User: The target is a glutaredoxin domain-containing protein, or possibly one domain of it: MGAFFLPATTRRTLKIKLYTTPTCGTCKMAGRRLDSAGADVEIVDLTEHPDLLAELKSRLNKGVSEQIQVPLFEDENDEIFDITGLPGLVARVKQ

The starting antibody Fv is: VH: EVQLVESGGGLVKPGGSLRLSCAASGFDVFFNNMHWVRQAPGKGLEWVSSIRRLGGRTYYADSVKGRFTISRDNSGNSLFLQMNSLRVEDTAVYYCARSTPVIHIGGTVTSSFNWGQGTLVTVSS VL: QSVLTQTPSASGTPGQRVTISCSGSRSNIGRGPVYWFQQFPGAAPQLLIYRNNYRPSGVPARFSGSKSDTSASLAISGLRSEDEAHYYCAAWDRSLRGAVFGGGTKVTVL

Modelled complex:
């Protein structure tokens, strides 16, 4: 929950984790857009984190063999967004 | 089905120690934020401690810092609270709880928060 | 002594609307999402509202949450006798580096 979101650290620059794969062109464009807006973007390659990928599949009601759509974004409030959330994240970063 | 079952509560004298356990099923504790929340008889909810999903950073209420230690056993899928130097004011029902991130996918928002049934700790002479 | 201040009690007759307030600060409600829990007598709490205004599956639409500035509100429309319970708001507090709860509101159905 939100009360049970445990932010890592408090900073003036918004920190965004960007979950990617090596071949995701949309992920690269999204990362550059967030970086240009002023976010602190941390790239997380899901092919290097199979346990995290499995957890994300479970939360998204995906089967083991189904693909997760990237990019995914995680903010400092333990909230995760897909590409449809990118405009809102960019707006929050520019504030 | 998500389940959380606390155990280890009981009667203890001031200055004593107890170790609470929480057996989890239906989810992996490693991937979830885990919490201890207590409720003194006739009183409200008071957050005690949390351990963050993945890296396991821990947080404590000021009232328990230095006395209580939260931990988890990922292979045994369990959460623990080691309580030392117990005081009368630590008397409460202790709840184990699990929370997930809030996930926004295609306009759909989902999250979960689950509670165990609680275990009673009584600190009395 | 709770960090979040809730109205201690609220009451109504069946069918009425009841509103519960939760007042916090810039370090908690003003910076992050608010959660609401329902607790029936003798039972563990249950999640009622997450992230300000979202309902988990199984929570009736007559429960609604909102947040403005550093305060939050829970509304129960069409009050029913089964709504008699304690209600708690909660948030993360960045100054205390921990979760904070309101003191609870006892809702009575007359």
């Amino acid at each position: 929950m939100g009360a049970f979101f445990l932010p890592a650290t408090t900073r003036r620059t918004l920190k965004i984790k960007l979950y990617t794969t090596p071949t995701c062109g949309t992920c690269k464009m999204a990362g550059r857009r967030l970086d240009s807006a002023g976010a602190d973007v941390e790239i997380v390659d899901l092919t290097e984190h199979p346990d995290l990928l499995a957890e994300l599949k479970s939360r998204l009601n995906k089967g083991v063999s189904e693909q997760i759509q990237v990019p995914l974004f995680e903010d400092e409030n333990d909230e995760i967004f897909d590409i449809t959330g990118l405009p809102g994240l960019v707006a929050r970063v520019k504030q | 089905e998500v389940q959380l079952v606390e155990s280890g509560g009981g009667l203890v004298k001031p200055g004593g120690s107890l170790r609470l356990s929480c057996a989890a099923s239906g989810f992996d504790v490693f991937f979830n934020n885990m919490h201890w929340v207590r409720q003194a008889p006739g009183k409200g909810l008071e957050w005690v401690s949390s351990i963050r999903r993945l890296g396991g950073r821990t947080y404590y209420a000021d009232s328990v810092k230095g006395r209580f230690t939260i931990s988890r056993d990922n292979s045994g899928n369990s959460l623990f609270l080691q309580m030392n130097s117990l005081r009368v004011e630590d008397t409460a029902v202790y709840y184990c709880a699990r929370s997930t991130p809030v996930i926004h996918i295609g306009g759909t928002v989902t999250s979960s928060f689950n509670w165990g049934q609680g275990t009673l700790v009584t600190v009395s002479s | 002594q709770s960090v979040l201040t809730q109205t201690p009690s609220a009451s109504g007759t069946p069918g009425q609307r009841v509103t519960i307030s939760c007042s916090g600060s810039r370090s908690n409600i003003g910076r992050g999402p608010v959660y609401w829990f329902q607790q029936f007598p003798g039972a563990a709490p249950q999640l009622l509202i997450y992230r300000n205004n979202y309902r988990p599956s199984g929570v009736p639409a007559r429960f609604s949450g909102s947040k403005s500035d550093t305060s939050a509100s829970l509304a129960i429309s069409g009050l029913r006798s089964e709504d008699e319970a304690h209600y708690y708001c909660a948030a993360w507090d960045r100054s205390l580096r921990g979760a904070v709860f309101g003191g609870g509101t006892k809702v009575t159905v007359l």

Where do they meet?

Reply: Heavy CDR-H3 pairs backbone to backbone with the target's acidic stretch from Asp78 to Asp82. Heavy CDR-H1 lies by the helix bearing Glu55 and Arg59, and arginines from both chains form salt bridges with target acids. Binder residues are marked heavy or light and numbered sequentially along each chain; unmarked residues are the target's. All structures and binding effects here are computed, not measured.

User: Would heavy p.Pro101Asp compromise the hold on the target?

Reply: Yes, severely, by prediction. Heavy Pro101, in CDR-H3, rests against Asp78 and Ile80, and the mutant cannot be placed reliably. Aspartate plausibly brings like charge to an acidic patch while removing a ring that stiffens the loop.

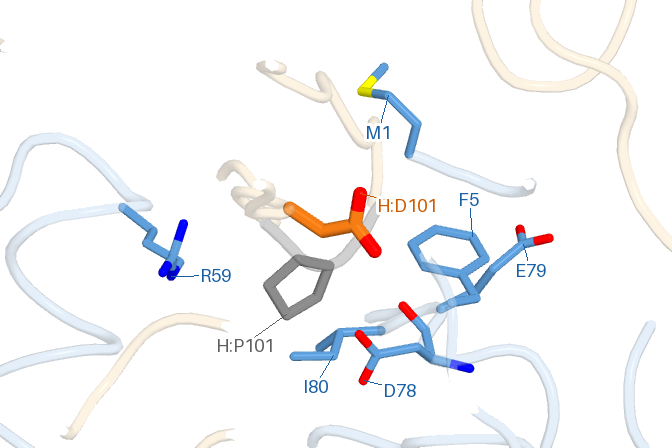
Heavy p.Pro101Asp overlaid on the earlier pose near Arg59, Asp78 and Ile80, with the old side chain gray, the new orange and target residues blue. In every panel, a dashed line is a polar contact in that particular model; the text follows the consensus of the predictions, so the two can differ.

User: Would the mutant with heavy p.Asn32Phe and heavy p.Ser99Thr bind less well than the start?

Reply: No, it is predicted to bind better, and becomes the working design. In CDR-H1, heavy Phe32 lies against Arg59, to which the asparagine hydrogen-bonds; aromatic rings suit arginine's flat, charged end. In CDR-H3, heavy Thr99 reaches Phe4 on the target's N-terminal tail, where serine has no steady contact. The pose also shifts, with heavy Arg53 gaining a salt bridge to Glu55 and heavy Arg52 losing one to Glu74, so neither change can take sole credit.

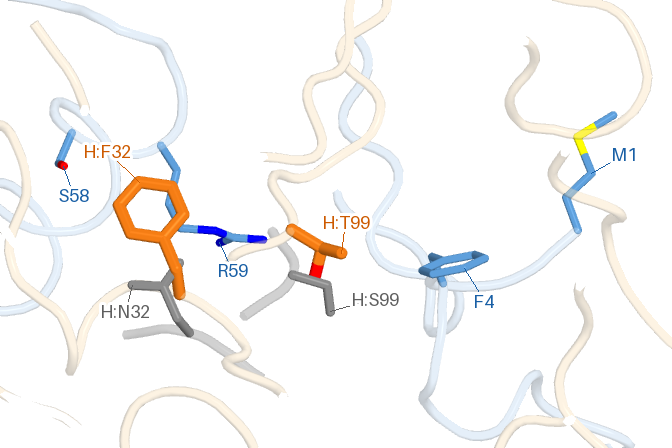
Heavy p.Asn32Phe and p.Ser99Thr with Phe4, Ser58 and Arg59.

User: Rate heavy p.Pro101Ile as positive, negative or null for affinity.

Reply: Strongly negative, most likely. Heavy Pro101 now nestles among Arg59, Asp78 and Ile80, and isoleucine yields no dependable pose. Since a hydrophobic replacement fares as poorly as an acidic one, proline's compact shape or backbone constraint probably matters.

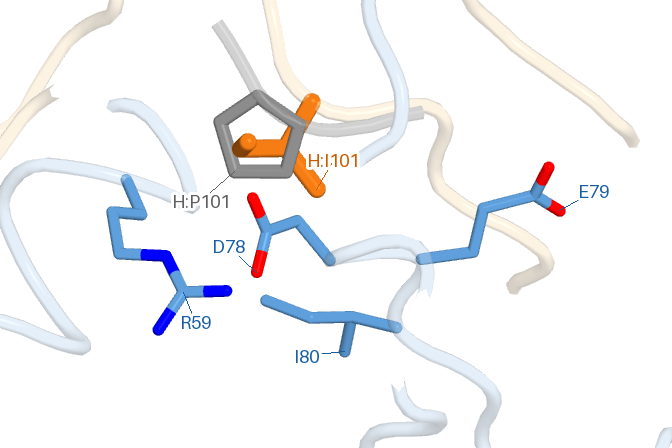
Heavy p.Pro101Ile beside Arg59, Asp78 and Ile80.

User: Any binding penalty from light p.Pro33Asp with light p.Tyr35Phe?

Reply: Yes, a large predicted penalty. In CDR-L1, light Pro33 touches Met1, while light Tyr35 sits against Phe4 and hydrogen-bonds to its backbone. The mutant's placement is uncertain. It loses both the proline ring and the tyrosine hydroxyl, and this pair cannot separate their effects.

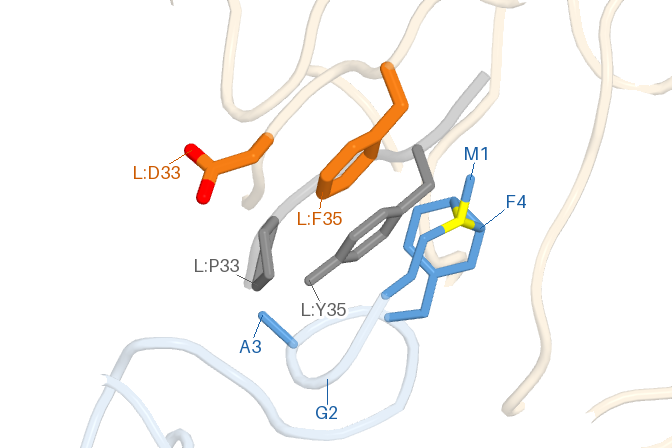
Light p.Pro33Asp and p.Tyr35Phe by the target's Met1 to Phe4.

User: What does light p.Pro33Gln alone do to affinity?

Reply: It sharply reduces predicted affinity. Glutamine gives up the Met1 contact and only grazes Glu79, and heavy Val102 loses its backbone bond to Asp78. Proline may brace CDR-L1 in a way that supports CDR-H3, which could also explain the aspartate result.

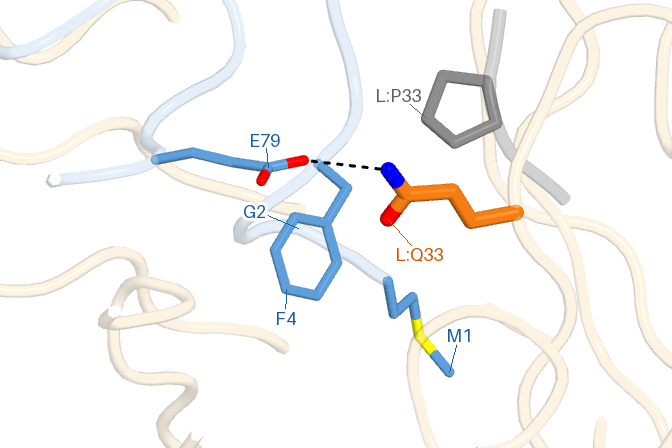
Light p.Pro33Gln with Met1, Phe4 and Glu79.

User: Would heavy p.Val102Ile loosen the binder's hold?

Reply: Unlikely; the modelled hold tightens, and the change joins the working design. Both CDR-H3 residues make backbone hydrogen bonds with Asp78 and Ile80 and lean on Glu79, and both have the beta-branching that suits an extended strand. Heavy His104 loses a side contact with Ile80. The contacts do not explain the gain.

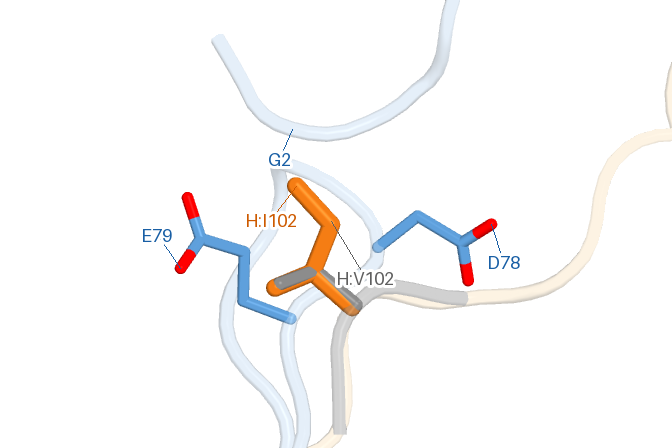
Heavy p.Val102Ile near Gly2, Asp78 and Glu79.

User: Would the heavy p.His104Arg mutant bind less well than the working design?

Reply: Yes, far less well in the prediction. At this CDR-H3 position, histidine's hydrogen bond to Glu79 becomes a salt bridge, while the Phe81 contact and backbone bonds to Ile80 and Asp82 persist. Nothing there accounts for the drop, but it shows that an added charge pair need not help.

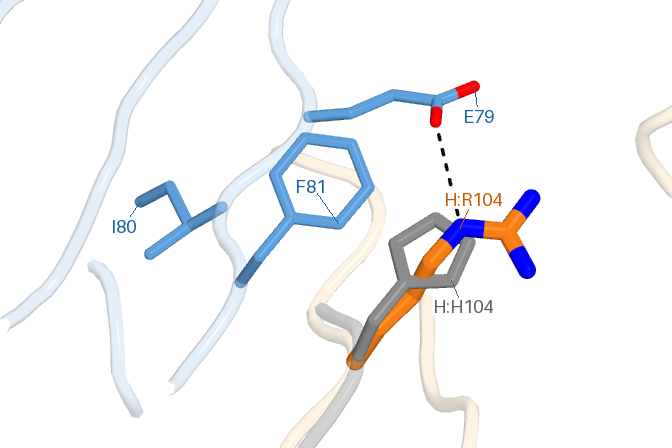
Heavy p.His104Arg with Glu79, Ile80 and Phe81.

User: How do heavy p.Thr99Ile and light p.Tyr35Ile rate together?

Reply: Very negative, most likely. Heavy Thr99 touches Phe4, and light Tyr35 touches Met1 and Phe4; neither isoleucine keeps a steady contact. Heavy His35 also loses Phe5, and heavy Ile102 its backbone bond to Asp78, though heavy Arg52 and Arg53 gain salt bridges to Asp78. The pair seems to disturb both the tail's seat and the strand pairing.

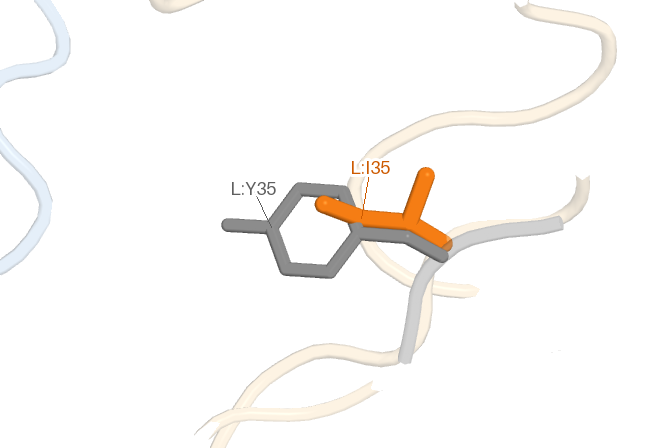
Light p.Tyr35Ile, with the old binder overlaid on the new pose and no target residue near enough to draw.

User: Is there a penalty for heavy p.Ile102Phe?

Reply: Yes, a steep one is predicted. Isoleucine lies on Glu79 and pairs with Asp78 and Ile80, whereas the phenylalanine mutant finds no trustworthy pose. The ring may be too bulky for a spot that takes valine or isoleucine.

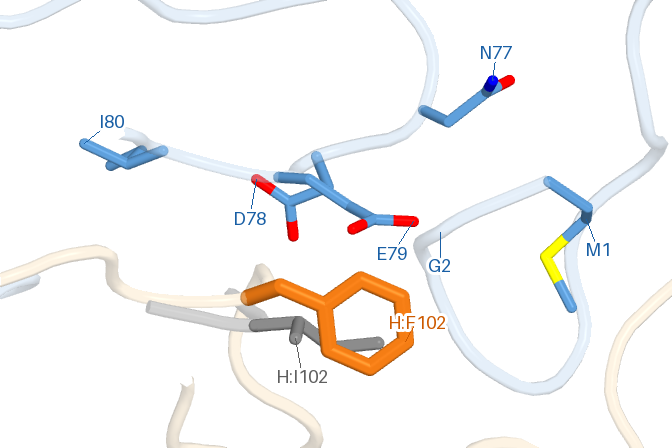
Heavy p.Ile102Phe overlaid on the earlier pose near Met1, Asp78, Glu79 and Ile80.

User: How does heavy p.Ile105His affect affinity?

Reply: It greatly lowers predicted affinity. Heavy Ile105, in CDR-H3, rests against Asp82, and with histidine the complex is too uncertain to describe. A rigid, polar ring may fit poorly near the hydrophobic Leu60 and Leu72.

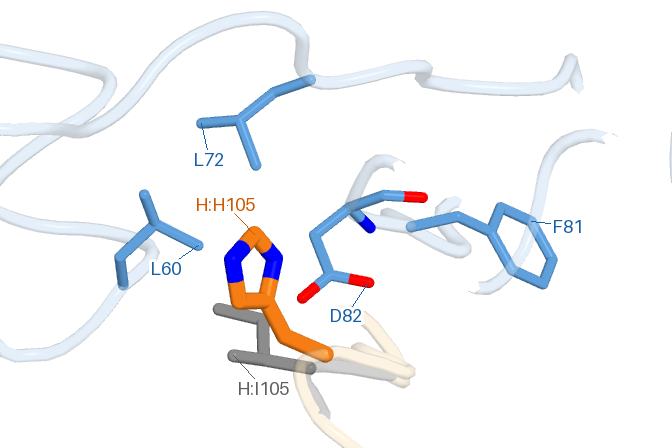
Heavy p.Ile105His overlaid on the earlier pose among Leu60, Leu72, Phe81 and Asp82.

User: Would heavy p.Gly106Lys compromise the hold?

Reply: Unlikely; the predicted hold stays about the same, so glycine remains. Either residue bonds to Asp82 through the CDR-H3 backbone, which presumably leaves the side chain little to do. Lysine forms no salt bridge.

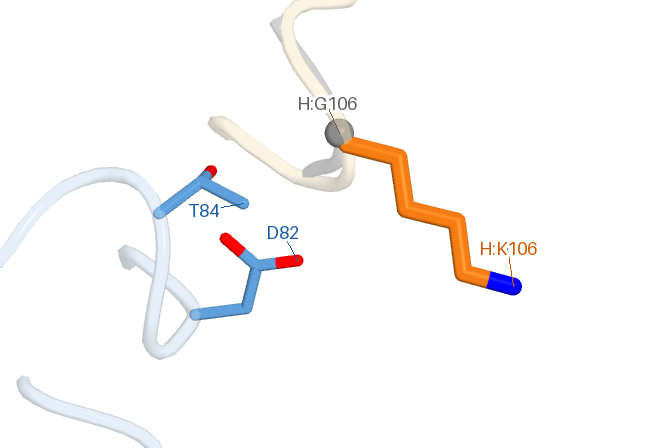
Heavy p.Gly106Lys beside Asp82 and Thr84.

User: Would the mutant with heavy p.Phe32Tyr and heavy p.Tyr59Arg bind less well?

Reply: Yes, it is expected to bind much less well. Heavy Phe32 lies on Ser58 and Arg59, but tyrosine just brushes Glu55 and Ser58. In CDR-H2, heavy Tyr59 covers Leu6 and Pro7, while arginine touches Ala8 instead. New salt bridges to Asp78 do not compensate. Losing the ring contact with Arg59 may matter, but either change could be responsible.

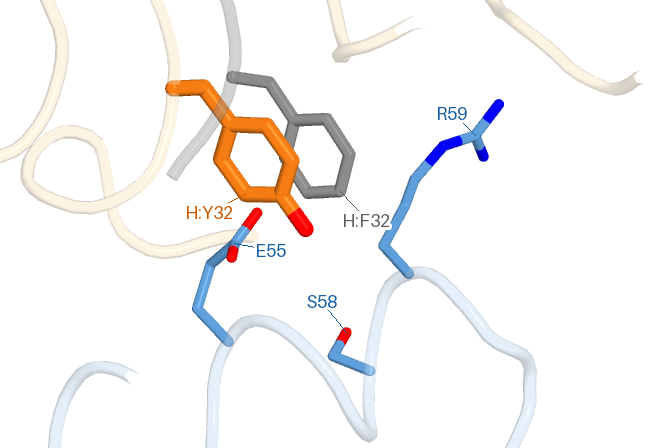
Heavy p.Phe32Tyr with Glu55, Ser58 and Arg59.

User: Rate light p.Trp92Val with light p.Ala99Ile.

Reply: Null, most likely, and the pair is not kept. In CDR-L3, light Trp92 touches Phe5, Leu6 and Pro7, and light Ala99 touches Phe5. Neither replacement holds a steady contact. The pose shifts, and new contacts from light Arg31 and Pro33 to Asn77 may offset the lost grip on the tail.

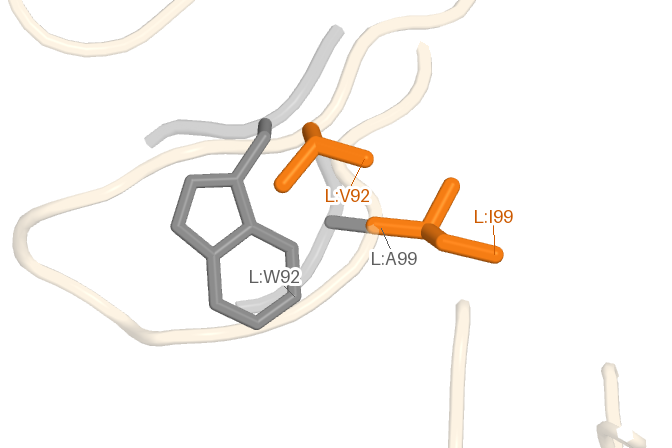
Light p.Trp92Val and p.Ala99Ile, with the old binder overlaid on the new pose and no target residue close enough to show.

User: Any penalty from heavy p.Tyr59Gln with light p.Asn53Ser?

Reply: None; it's a predicted bonus, and both enter the working design. Heavy Gln59 only skims Phe5 and Pro7, replacing tyrosine's contacts with Leu6 and Pro7, while heavy Arg52 gains Pro7. Light position 53, in CDR-L2, has no steady contact either way. Heavy Arg53 no longer sits close to the like-charged Lys17, which may help, but the cause is unclear.

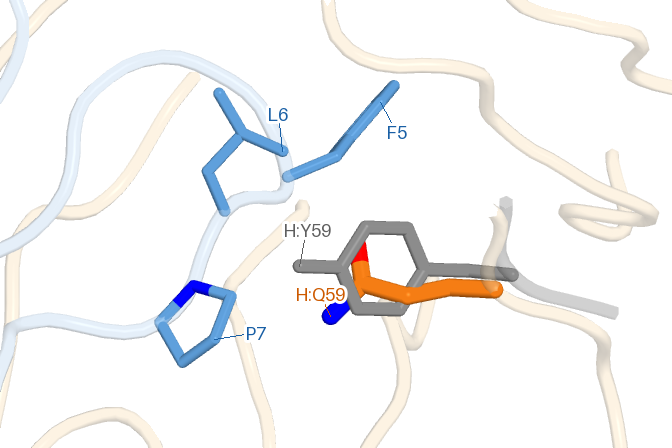
Heavy p.Tyr59Gln near Phe5, Leu6 and Pro7.

User: What do heavy p.Ile105Met and heavy p.Ser112Asn do to affinity?

Reply: They leave predicted affinity about where it is and are not carried forward. Methionine keeps the Asp82 contact and reaches Leu60 and Leu72, and heavy Gly106 gains a backbone bond to Thr84. Heavy position 112, also in CDR-H3, hardly meets Phe4 with either residue. A flexible hydrophobic chain seems acceptable at heavy 105, though its extra contacts bring no net gain here.

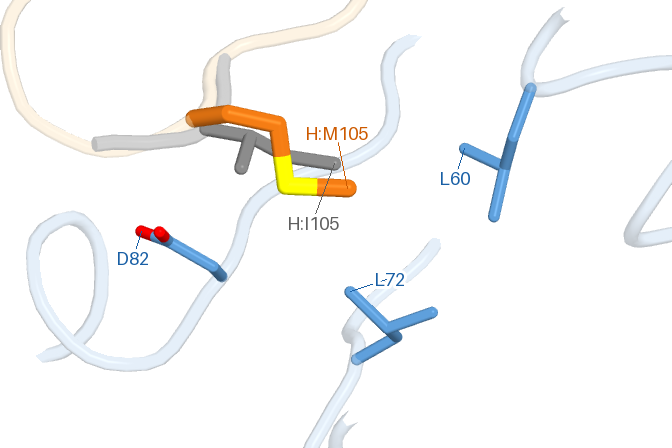
Heavy p.Ile105Met among Leu60, Leu72 and Asp82.

User: Would heavy p.Thr99Ser with heavy p.Ile102Val weaken the hold?

Reply: Unlikely; it probably stays the same, and the working design stands. Heavy Ser99 now touches Phe4 as threonine does, and heavy Val102 keeps the Glu79 contact and both backbone bonds. Both changes restore starting residues, so any advantage of threonine or isoleucine appears to depend on context.

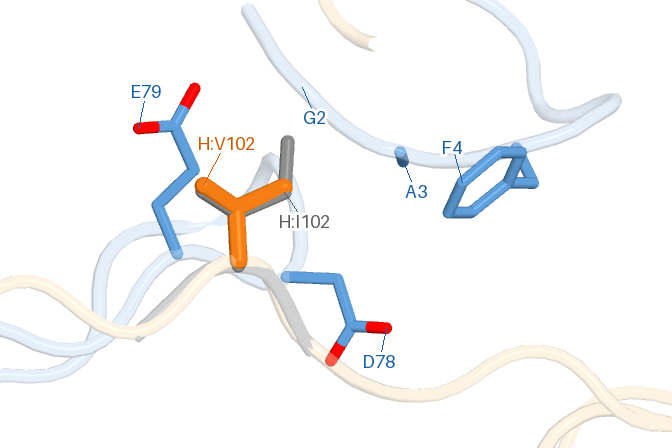
Heavy p.Ile102Val with Gly2, Phe4, Asp78 and Glu79.

User: Would the mutant with heavy p.Phe31Asn and light p.Tyr35Phe bind less well?

Reply: No, about as well by prediction, so neither is adopted. In CDR-H1, heavy Asn31 retains Glu55 but loses Ser58, and heavy Asn33 gains a hydrogen bond to Asp78. Light Phe35 stays against Phe4 without tyrosine's bonds to the Gly2 and Phe4 backbone. The hydroxyl looks dispensable here, pointing to light p.Pro33Asp as the likelier cause of the earlier paired loss.

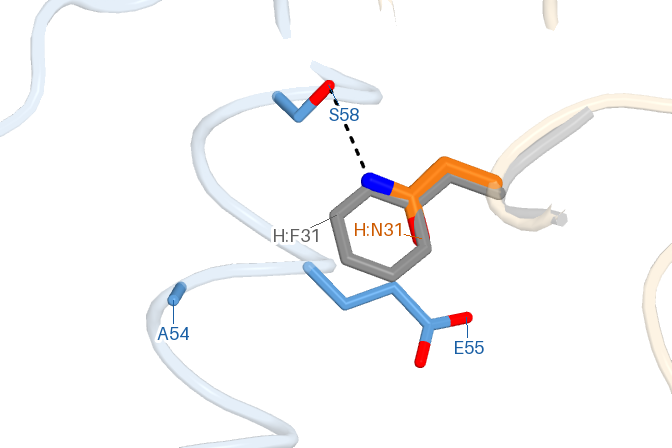
Heavy p.Phe31Asn beside Ala54, Glu55 and Ser58.

User: Which design comes out best overall?

Reply: The one carrying heavy p.Asn32Phe, p.Tyr59Gln, p.Ser99Thr and p.Val102Ile with light p.Asn53Ser. It is predicted to bind far better than the start, with a confidently modelled interface: VH: EVQLVESGGGLVKPGGSLRLSCAASGFDVFFFNMHWVRQAPGKGLEWVSSIRRLGGRTQYADSVKGRFTISRDNSGNSLFLQMNSLRVEDTAVYYCARTTPIIHIGGTVTSSFNWGQGTLVTVSS VL: QSVLTQTPSASGTPGQRVTISCSGSRSNIGRGPVYWFQQFPGAAPQLLIYRNSYRPSGVPARFSGSKSDTSASLAISGLRSEDEAHYYCAAWDRSLRGAVFGGGTKVTVL

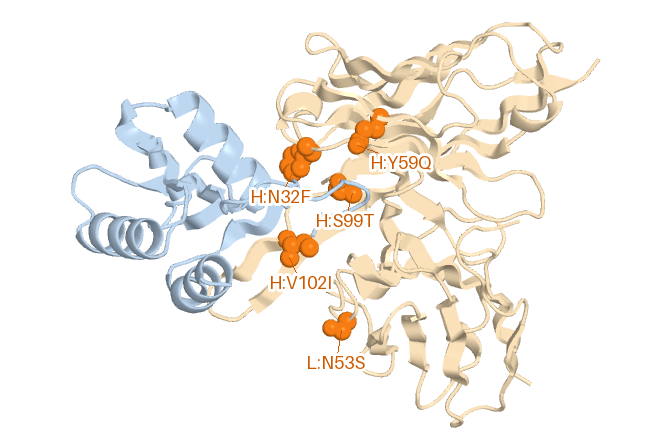
The whole final complex, with the target pale blue, the binder pale orange and side chains that differ from the start as orange spheres.

User: What does this target want from a binder?

Reply: The predictions favor a CDR-H3 whose backbone pairs with Asp78, Ile80 and Asp82. That means proline at heavy 101, valine or isoleucine at heavy 102, histidine at heavy 104, and isoleucine or methionine at heavy 105; heavy 106 accepts glycine or lysine.

They also favor phenylalanine at heavy 32 against Arg59, proline at light 33, and an aromatic ring at light 35 against Phe4, though the evidence for both aromatics comes from paired changes. Heavy Trp47 and Phe113 and light Phe101 help enclose Phe5, but are untested. Heavy 59 needs no aromatic ring.

The predictions argue against replacing either proline, or placing phenylalanine at heavy 102, arginine at heavy 104 or histidine at heavy 105. Although the site is acidic, preserving the fit of these loops appears to count for more than adding salt bridges.